The target is a DUF2533 domain-containing protein from Fictibacillus.

Target sequence: MDVHYQISKHSDKQHKIVNEFLFWDQERERYIAEAVDAVQNGKEFSVEQINEVTERINKLAALNGITPSRKHVTEEMVLEHAKKR

Starting minibinder: MSKLERLMRLVLEFLIKQGAISEKEAKEILSESPEKKFEKIVKIAKAFFEEVAKNGSSAELYKRAESLMTLFMALEQAYKEMVEEEDDDFNQ

Computed backbone of the complex, before any changes:
Amino acid sequence: MDVHYQISKHSDKQHKIVNEFLFWDQERERYIAEAVDAVQNGKEFSVEQINEVTERINKLAALNGITPSRKHVTEEMVLEHAKKR
Amino acid sequence: MSKLERLMRLVLEFLIKQGAISEKEAKEILSESPEKKFEKIVKIAKAFFEEVAKNGSSAELYKRAESLMTLFMALEQAYKEMVEEEDDDFNQ
Repeated sequence: MDVHYQISKHSDKQHKIVNEFLFWDQERERYIAEAVDAVQNGKEFSVEQINEVTERINKLAALNGITPSRKHVTEEMVLEHAKKR
Repeated sequence: MSKLERLMRLVLEFLIKQGAISEKEAKEILSESPEKKFEKIVKIAKAFFEEVAKNGSSAELYKRAESLMTLFMALEQAYKEMVEEEDDDFNQ
């Protein structure tokens, strides 16, 4: 197996890590926006889906040095974000 | 938020963690136009890579540079895709 193949294979793994992070980070932002929208419309909201995704992001971050971890989201944080609108 | 904007924010977040820029500097960069944001991020990333090359130092420093390169390559790819999507294709 030549050096070019080994370098290309390594780069593909890192690329997949970044893309996985981007997908889940975007999903996390979407769930946060949904929770904030629910608060602004006087509806019930949950942080459970947000934090399931947060855990996936953090597990990924623990396995690599490239992508960041994300903070656990509390109901208070959602309520505070809804007021900024 | 576009993929390009997400990647610019990710690179800045990484640079803050590395101590290469402050949170204040990153906030100032994010307030710029998309083209200026990209230009400034490229400049900072290149300075970081030059510092690593000059020092030739620890395995930890090289690992940090490798991580930044991965993020930067993803960023450059997203920038190329954005520019190509904006061009009219009249086949010259």

All structures and changes in binding here are a computational model's predictions, not measurements.

## Variant 1: E13L, E66D, L71F

Honestly, the E13L, E66D, L71F mutant looks like a large step backward in predicted binding. In the starting binder, E13 on helix 1 forms a salt bridge with target R70 and rests against target P68. On helix 4, E66 hydrogen-bonds to target H10, and L71 lies against target I66. Leucine cannot keep the salt bridge, but the model cannot place this variant reliably, so no single swap takes the blame. The starting sequence remains the working design.

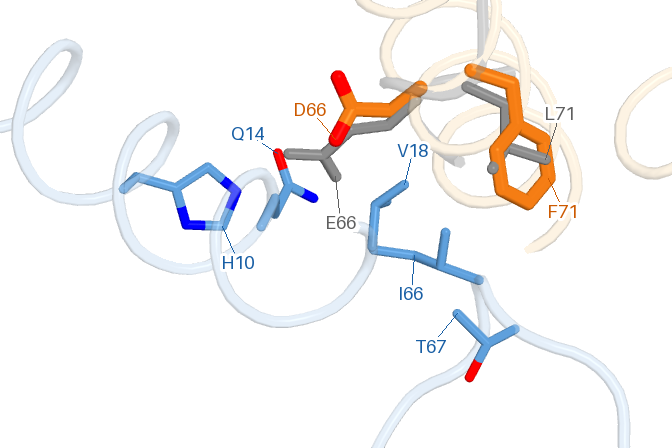
E66D and L71F laid onto the earlier pose near target H10, Q14, V18 and I66, with old side chains gray, new ones orange and target residues blue. Throughout, dashed lines are the polar contacts of just the one model drawn; the text counts only contacts that most of the models share.

## Variant 2: A74M

I'd call A74M a big winner for predicted binding. The alanine on helix 4 only grazes target V18, whereas methionine settles against both target H15 and V18. Its long, flexible, nonpolar side chain probably fills space that alanine leaves empty, outweighing a lost contact between binder T70 and target I66. This becomes the working design.

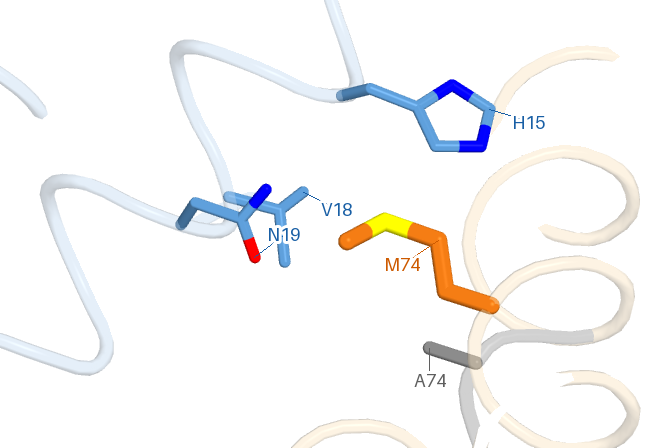
A74M beside target H15, V18 and N19.

## Variant 3: S67I

Re: S67I on this binder, it is predicted to bind more loosely than the working design. The serine on helix 4 brushes target Q14 and I66, and isoleucine presses more firmly on I66. Binder R6 also gains contacts with target L22 and D25, so the contacts don't explain the loss. A small polar residue may simply fit better here. S67 stays.

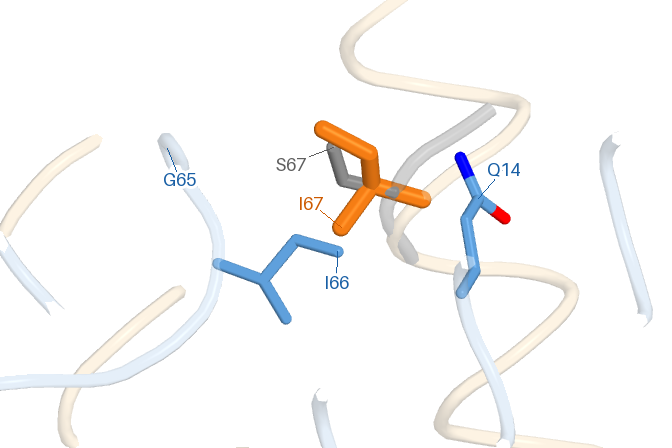
S67I beside target Q14, G65 and I66.

## Variant 4: K3R, Q18K, D88E

From what the model says, K3R, Q18K and D88E together likely have little effect on binding. On helix 1, arginine turns a glancing contact with target N19 and L22 into a hydrogen bond to N19, while binder K18 just reaches target G65. Position 88 on helix 4 stays out of the interface. The new bond brings no evident net gain, and none of the swaps is kept.

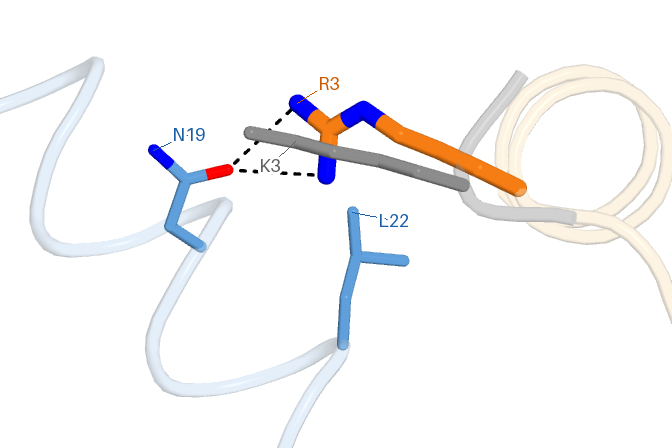
K3R beside target N19 and L22.

## Variant 5: F14M

Entry for F14M: a predicted regression from the working design. The phenylalanine on helix 1 sits against target I66, which methionine only skims. Some contacts form elsewhere, but binder R6 loses its salt bridge with target E29, and binder E66 slips off target H10. A broad, rigid ring may cover I66 better than a flexible chain does. F14 stays.

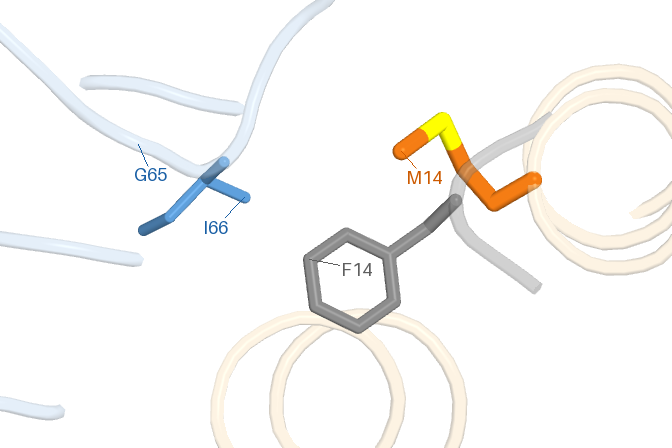
F14M beside target G65 and I66.

## Variant 6: K17R

Honestly, the K17R mutant looks like a wash in the predictions. The lysine on helix 1 hardly reaches target G65, while arginine hydrogen-bonds to the backbone of target I66 and leans on target P68. Pinning down a long, flexible side chain may cost about as much as those contacts return. The swap is not kept.

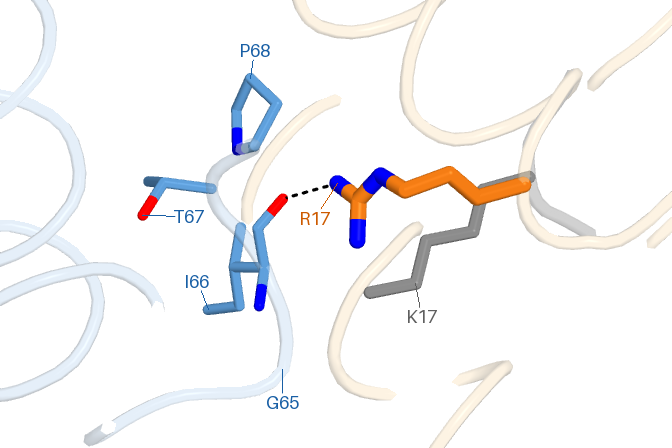
K17R beside the target loop from G65 to P68.

## Variant 7: E13L

I'd call E13L, on its own, a loser for predicted binding. The helix 1 glutamate's salt bridge with target R70 gives way to a nonpolar contact with target P68. Binder M1 and R6 pick up contacts, including an R6 salt bridge with target D25, without making up the difference. Pairing with R70 appears to matter more than covering the proline, and E13 stays.

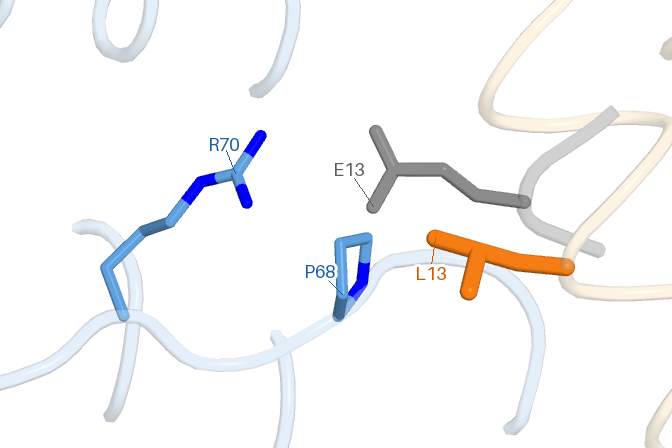
E13L beside target P68 and R70.

## Variant 8: E50K, M73G, Y79K

Re: E50K, M73G and Y79K, the variant is predicted to bind about as well as the working design. Position 50 on helix 3 and positions 73 and 79 on helix 4 have no lasting contact with the target before or after, which probably explains the tolerance. Binder E66 loses its contact with target H10 at no evident net cost. The working design is unchanged.

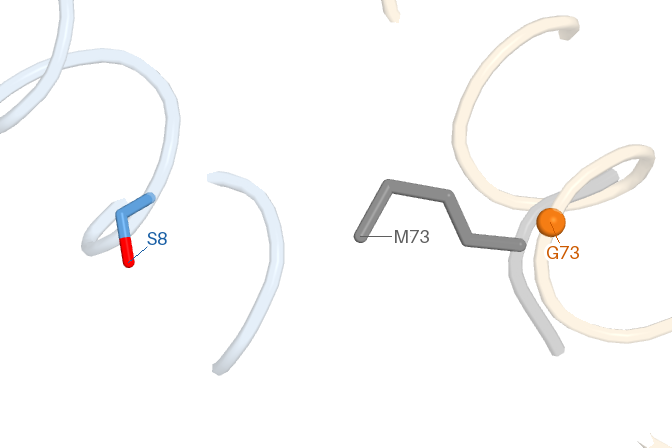
M73G with target S8 nearby.

## Variant 9: L71Y

From what the model says, L71Y likely diminishes binding. The leucine on helix 4 nestles against target V18 and I66. Tyrosine keeps both contacts and adds a hydrogen bond to the I66 backbone, but the binder shifts, forming other hydrogen bonds while its E66 comes away from target H10. The ring may be too bulky for the original fit. L71 stays.

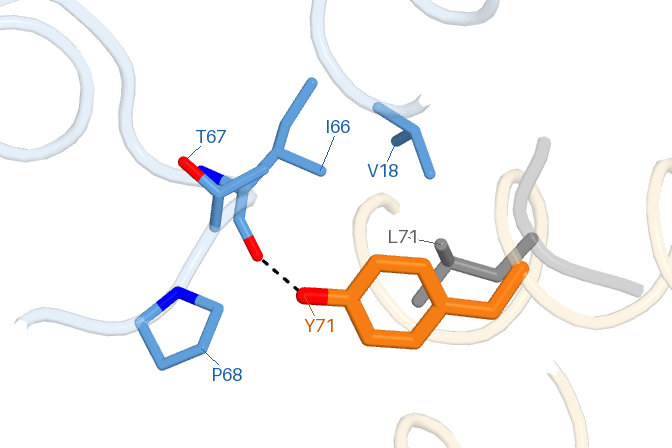
L71Y beside target V18, I66, T67 and P68.

## Variant 10: F14Y, E66D, L75A

Entry for F14Y, E66D and L75A: essentially no predicted change from the working design. On helix 1, tyrosine only brushes target G65 and I66, where phenylalanine lay firmly against I66. On helix 4, aspartate hydrogen-bonds to target H10, which glutamate merely rested against, and position 75 remains outside the interface. A loss and a gain may be cancelling, though this variant cannot separate them. Nothing is carried forward.

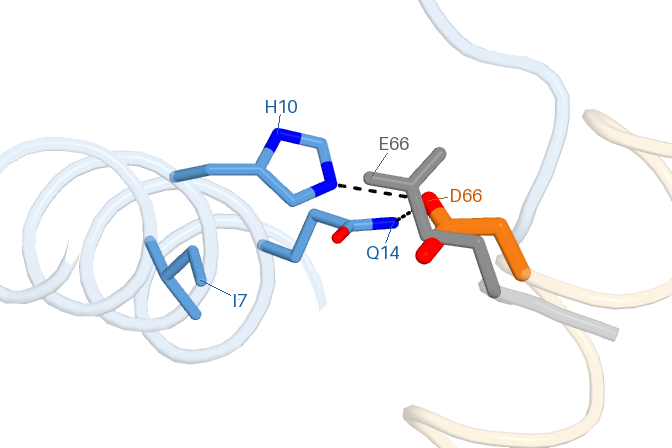
E66D beside target I7, H10 and Q14.

## Variant 11: E13K

Honestly, the E13K mutant looks like a large step backward in modelled binding. As with leucine at this helix 1 position, the salt bridge with target R70 disappears, the new side chain lies against target P68, and binder R6 gains target L22 and D25. Lysine also puts a positive charge near R70, and that repulsion plausibly explains the heavier penalty. E13 stays.

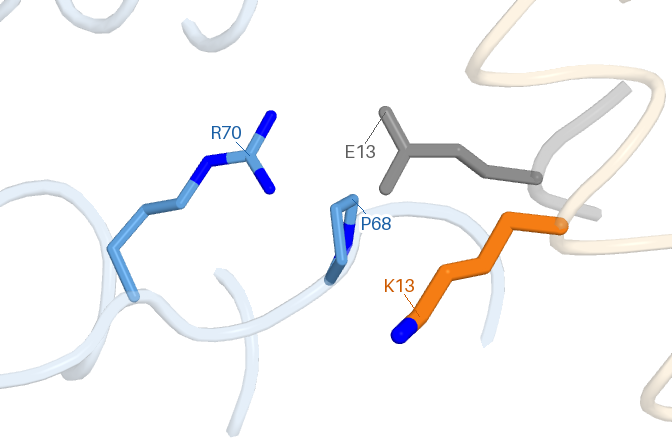
E13K beside target P68 and R70.

## Variant 12: R6Y, M69P, L71Y

I'd call R6Y, M69P and L71Y together a heavy loser for predicted binding. No trustworthy bound arrangement emerges. R6Y removes the helix 1 charge that pairs with target E29, and L71Y is already unfavorable alone. Binder M69 has no regular target contact, but proline there could distort helix 4. Any of these may contribute, and all are dropped.

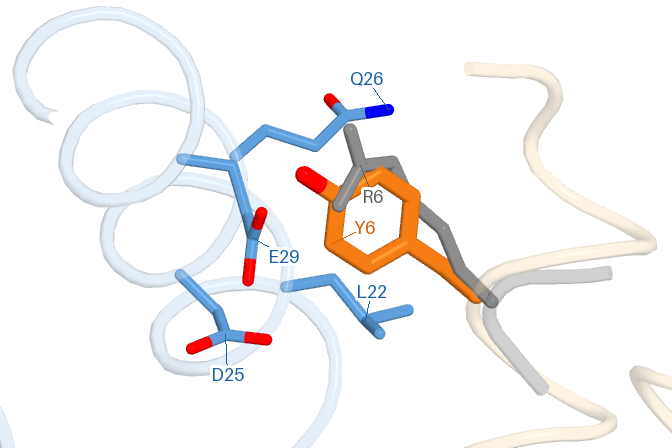
R6Y beside target L22, D25, Q26 and E29.

## Variant 13: E13Q, F14Y, M74F

Re: E13Q, F14Y and M74F, the variant is predicted to bind more loosely. On helix 4, phenylalanine keeps methionine's contacts with target H15 and V18 and extends to target N19 and L22. On helix 1, tyrosine still covers target I66, but neutral glutamine trades the salt bridge with target R70 for contact with target P68. Given the earlier swaps of E13, the missing charge is the likeliest cause, leaving the value of M74F unknown. None is kept.

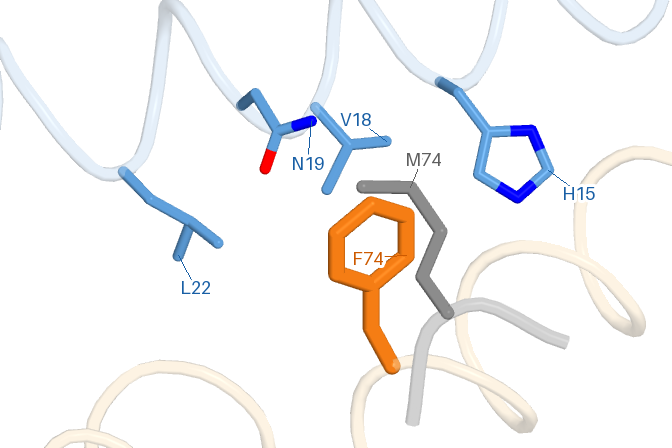
M74F beside target H15, V18, N19 and L22.

## Variant 14: R6A

From what the model says, R6A likely weakens binding. The arginine on helix 1 lies along target Q26 and forms a salt bridge with target E29. Alanine loses both and makes only faint contact with target L22. This acidic part of the target seems to favor a long, positively charged partner, so R6 stays.

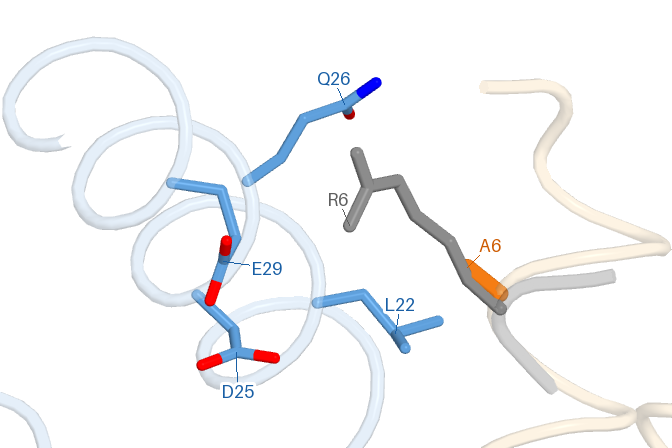
R6A beside target L22, D25, Q26 and E29.

## Variant 15: L71P

Entry for L71P: a predicted regression from the working design. Proline still touches target V18 but loses leucine's contact with target I66, and its missing backbone NH may unsettle helix 4. Binder S67 takes up contact with I66, while binder E66 leaves target H10. With tyrosine also unfavorable, a medium-sized, helix-friendly hydrophobic residue seems to suit this position. L71 stays.

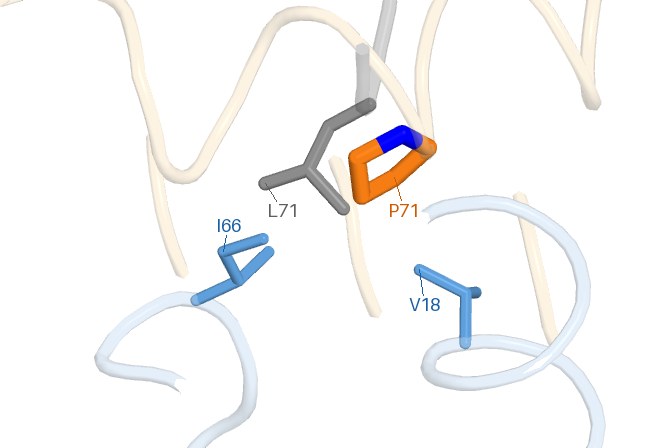
L71P beside target V18 and I66.

## Variant 16: K3R, E66D, Y79K

Honestly, the K3R, E66D, Y79K mutant looks like an improvement in predicted binding. Binder R3 on helix 1 again hydrogen-bonds to target N19. On helix 4, the shorter D66 keeps glutamate's contact with target H10 and adds hydrogen bonds to both H10 and target Q14, while K79 stays clear of the target. The added bonds plausibly account for the gain, but each swap has appeared in a neutral combination, so none earns the credit alone. All three enter the working design.

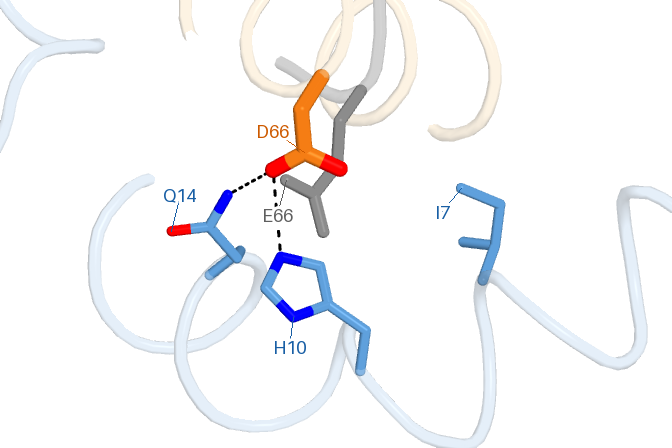
E66D beside target I7, H10 and Q14.

## Variant 17: K17A, Q18K, S67I

I'd call K17A, Q18K and S67I a big loser for predicted binding. The helix 1 positions have no persistent target contact before or after. On helix 4, isoleucine presses against target Q14, V18 and I66, where serine only grazed target G65 and I66. The binder moves, its T70 meeting target H15 and its L71 losing target I66. Crowding at position 67 would fit the earlier S67I result, though the other swaps may add to the loss. All are dropped.

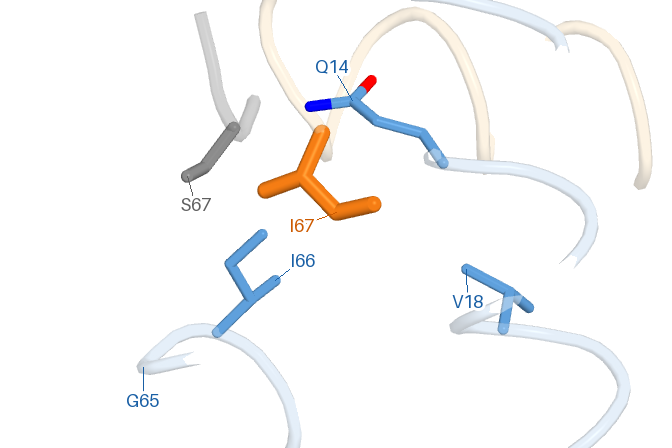
S67I beside target Q14, V18, G65 and I66.

## Variant 18: R6L, L10M, E13Y

Re: R6L, L10M and E13Y, the variant is predicted to bind far more loosely. The model finds no dependable placement for it. These helix 1 swaps remove the charges that pair with target E29 and R70, and replace the leucine lying against target F21 and P68. Losing both salt bridges is a likely cause, and L10M cannot be judged separately. The working design stands.

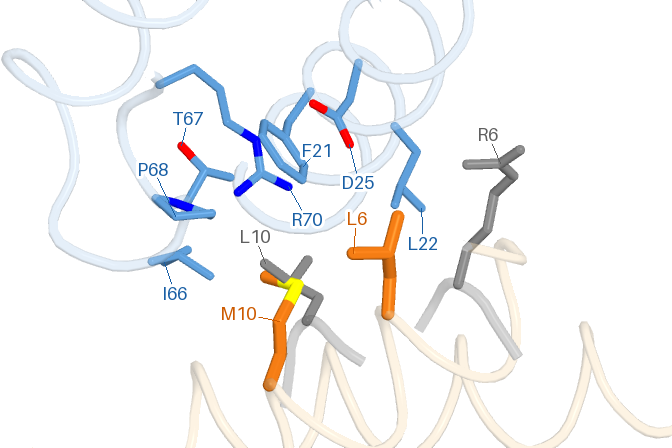
L10M and R6L near target F21, L22, D25, P68 and R70.

## Variant 19: V11I

From what the model says, V11I likely has no appreciable effect on binding. Neither residue at this helix 1 position makes sustained contact with the target, and the chemical change is small. The swap is not kept.

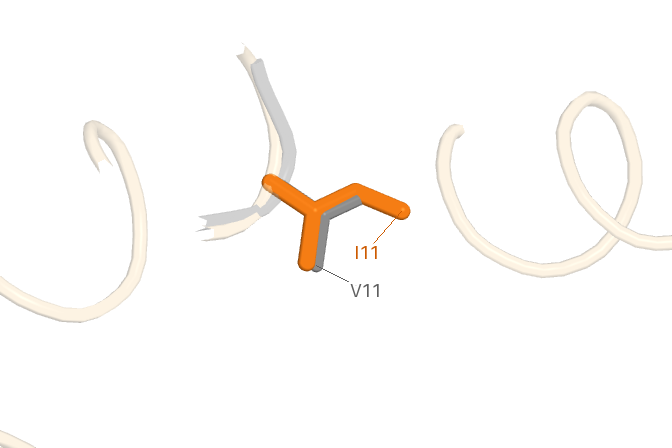
V11I, with no target residue close enough to be drawn.

## Final design

The best design overall is variant 16, which carries K3R, E66D, A74M and Y79K and is predicted to bind far better than the start, with a confidently modelled interface.

Final sequence: MSRLERLMRLVLEFLIKQGAISEKEAKEILSESPEKKFEKIVKIAKAFFEEVAKNGSSAELYKRADSLMTLFMMLEQAKKEMVEEEDDDFNQ

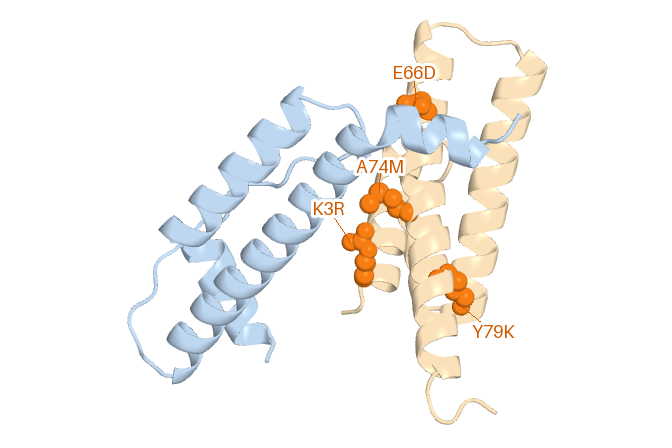
The final complex, with the target pale blue, the binder pale orange and the side chains that differ from the start as orange spheres.

## What the target wants

The predictions favor nonpolar side chains from helices 1 and 4 across the middle of the site. Binder M74, the clearest single gain, reaches target H15 and V18. Binder L71 covers target V18 and I66, and binder F14 adds a ring against I66. Binder L7 meets target L22, binder L10 meets target F21 and P68, and binder T70 meets target Q14, though none of those three is tested alone.

Around that patch, the predictions favor complementary charges: an acid at binder position 13 for target R70, and an arginine at position 6 for target E29. Hydrogen bonds from binder R3 to target N19, and from binder D66 to target H10 and Q14, seem helpful in combination.

The model disfavors removing either charge and, especially, reversing the one at position 13. It also disfavors isoleucine in place of the small S67, methionine at 14, and tyrosine or proline at 71. Extra contacts alone do not ensure better predicted binding, particularly when they cost a salt bridge or shift the binder.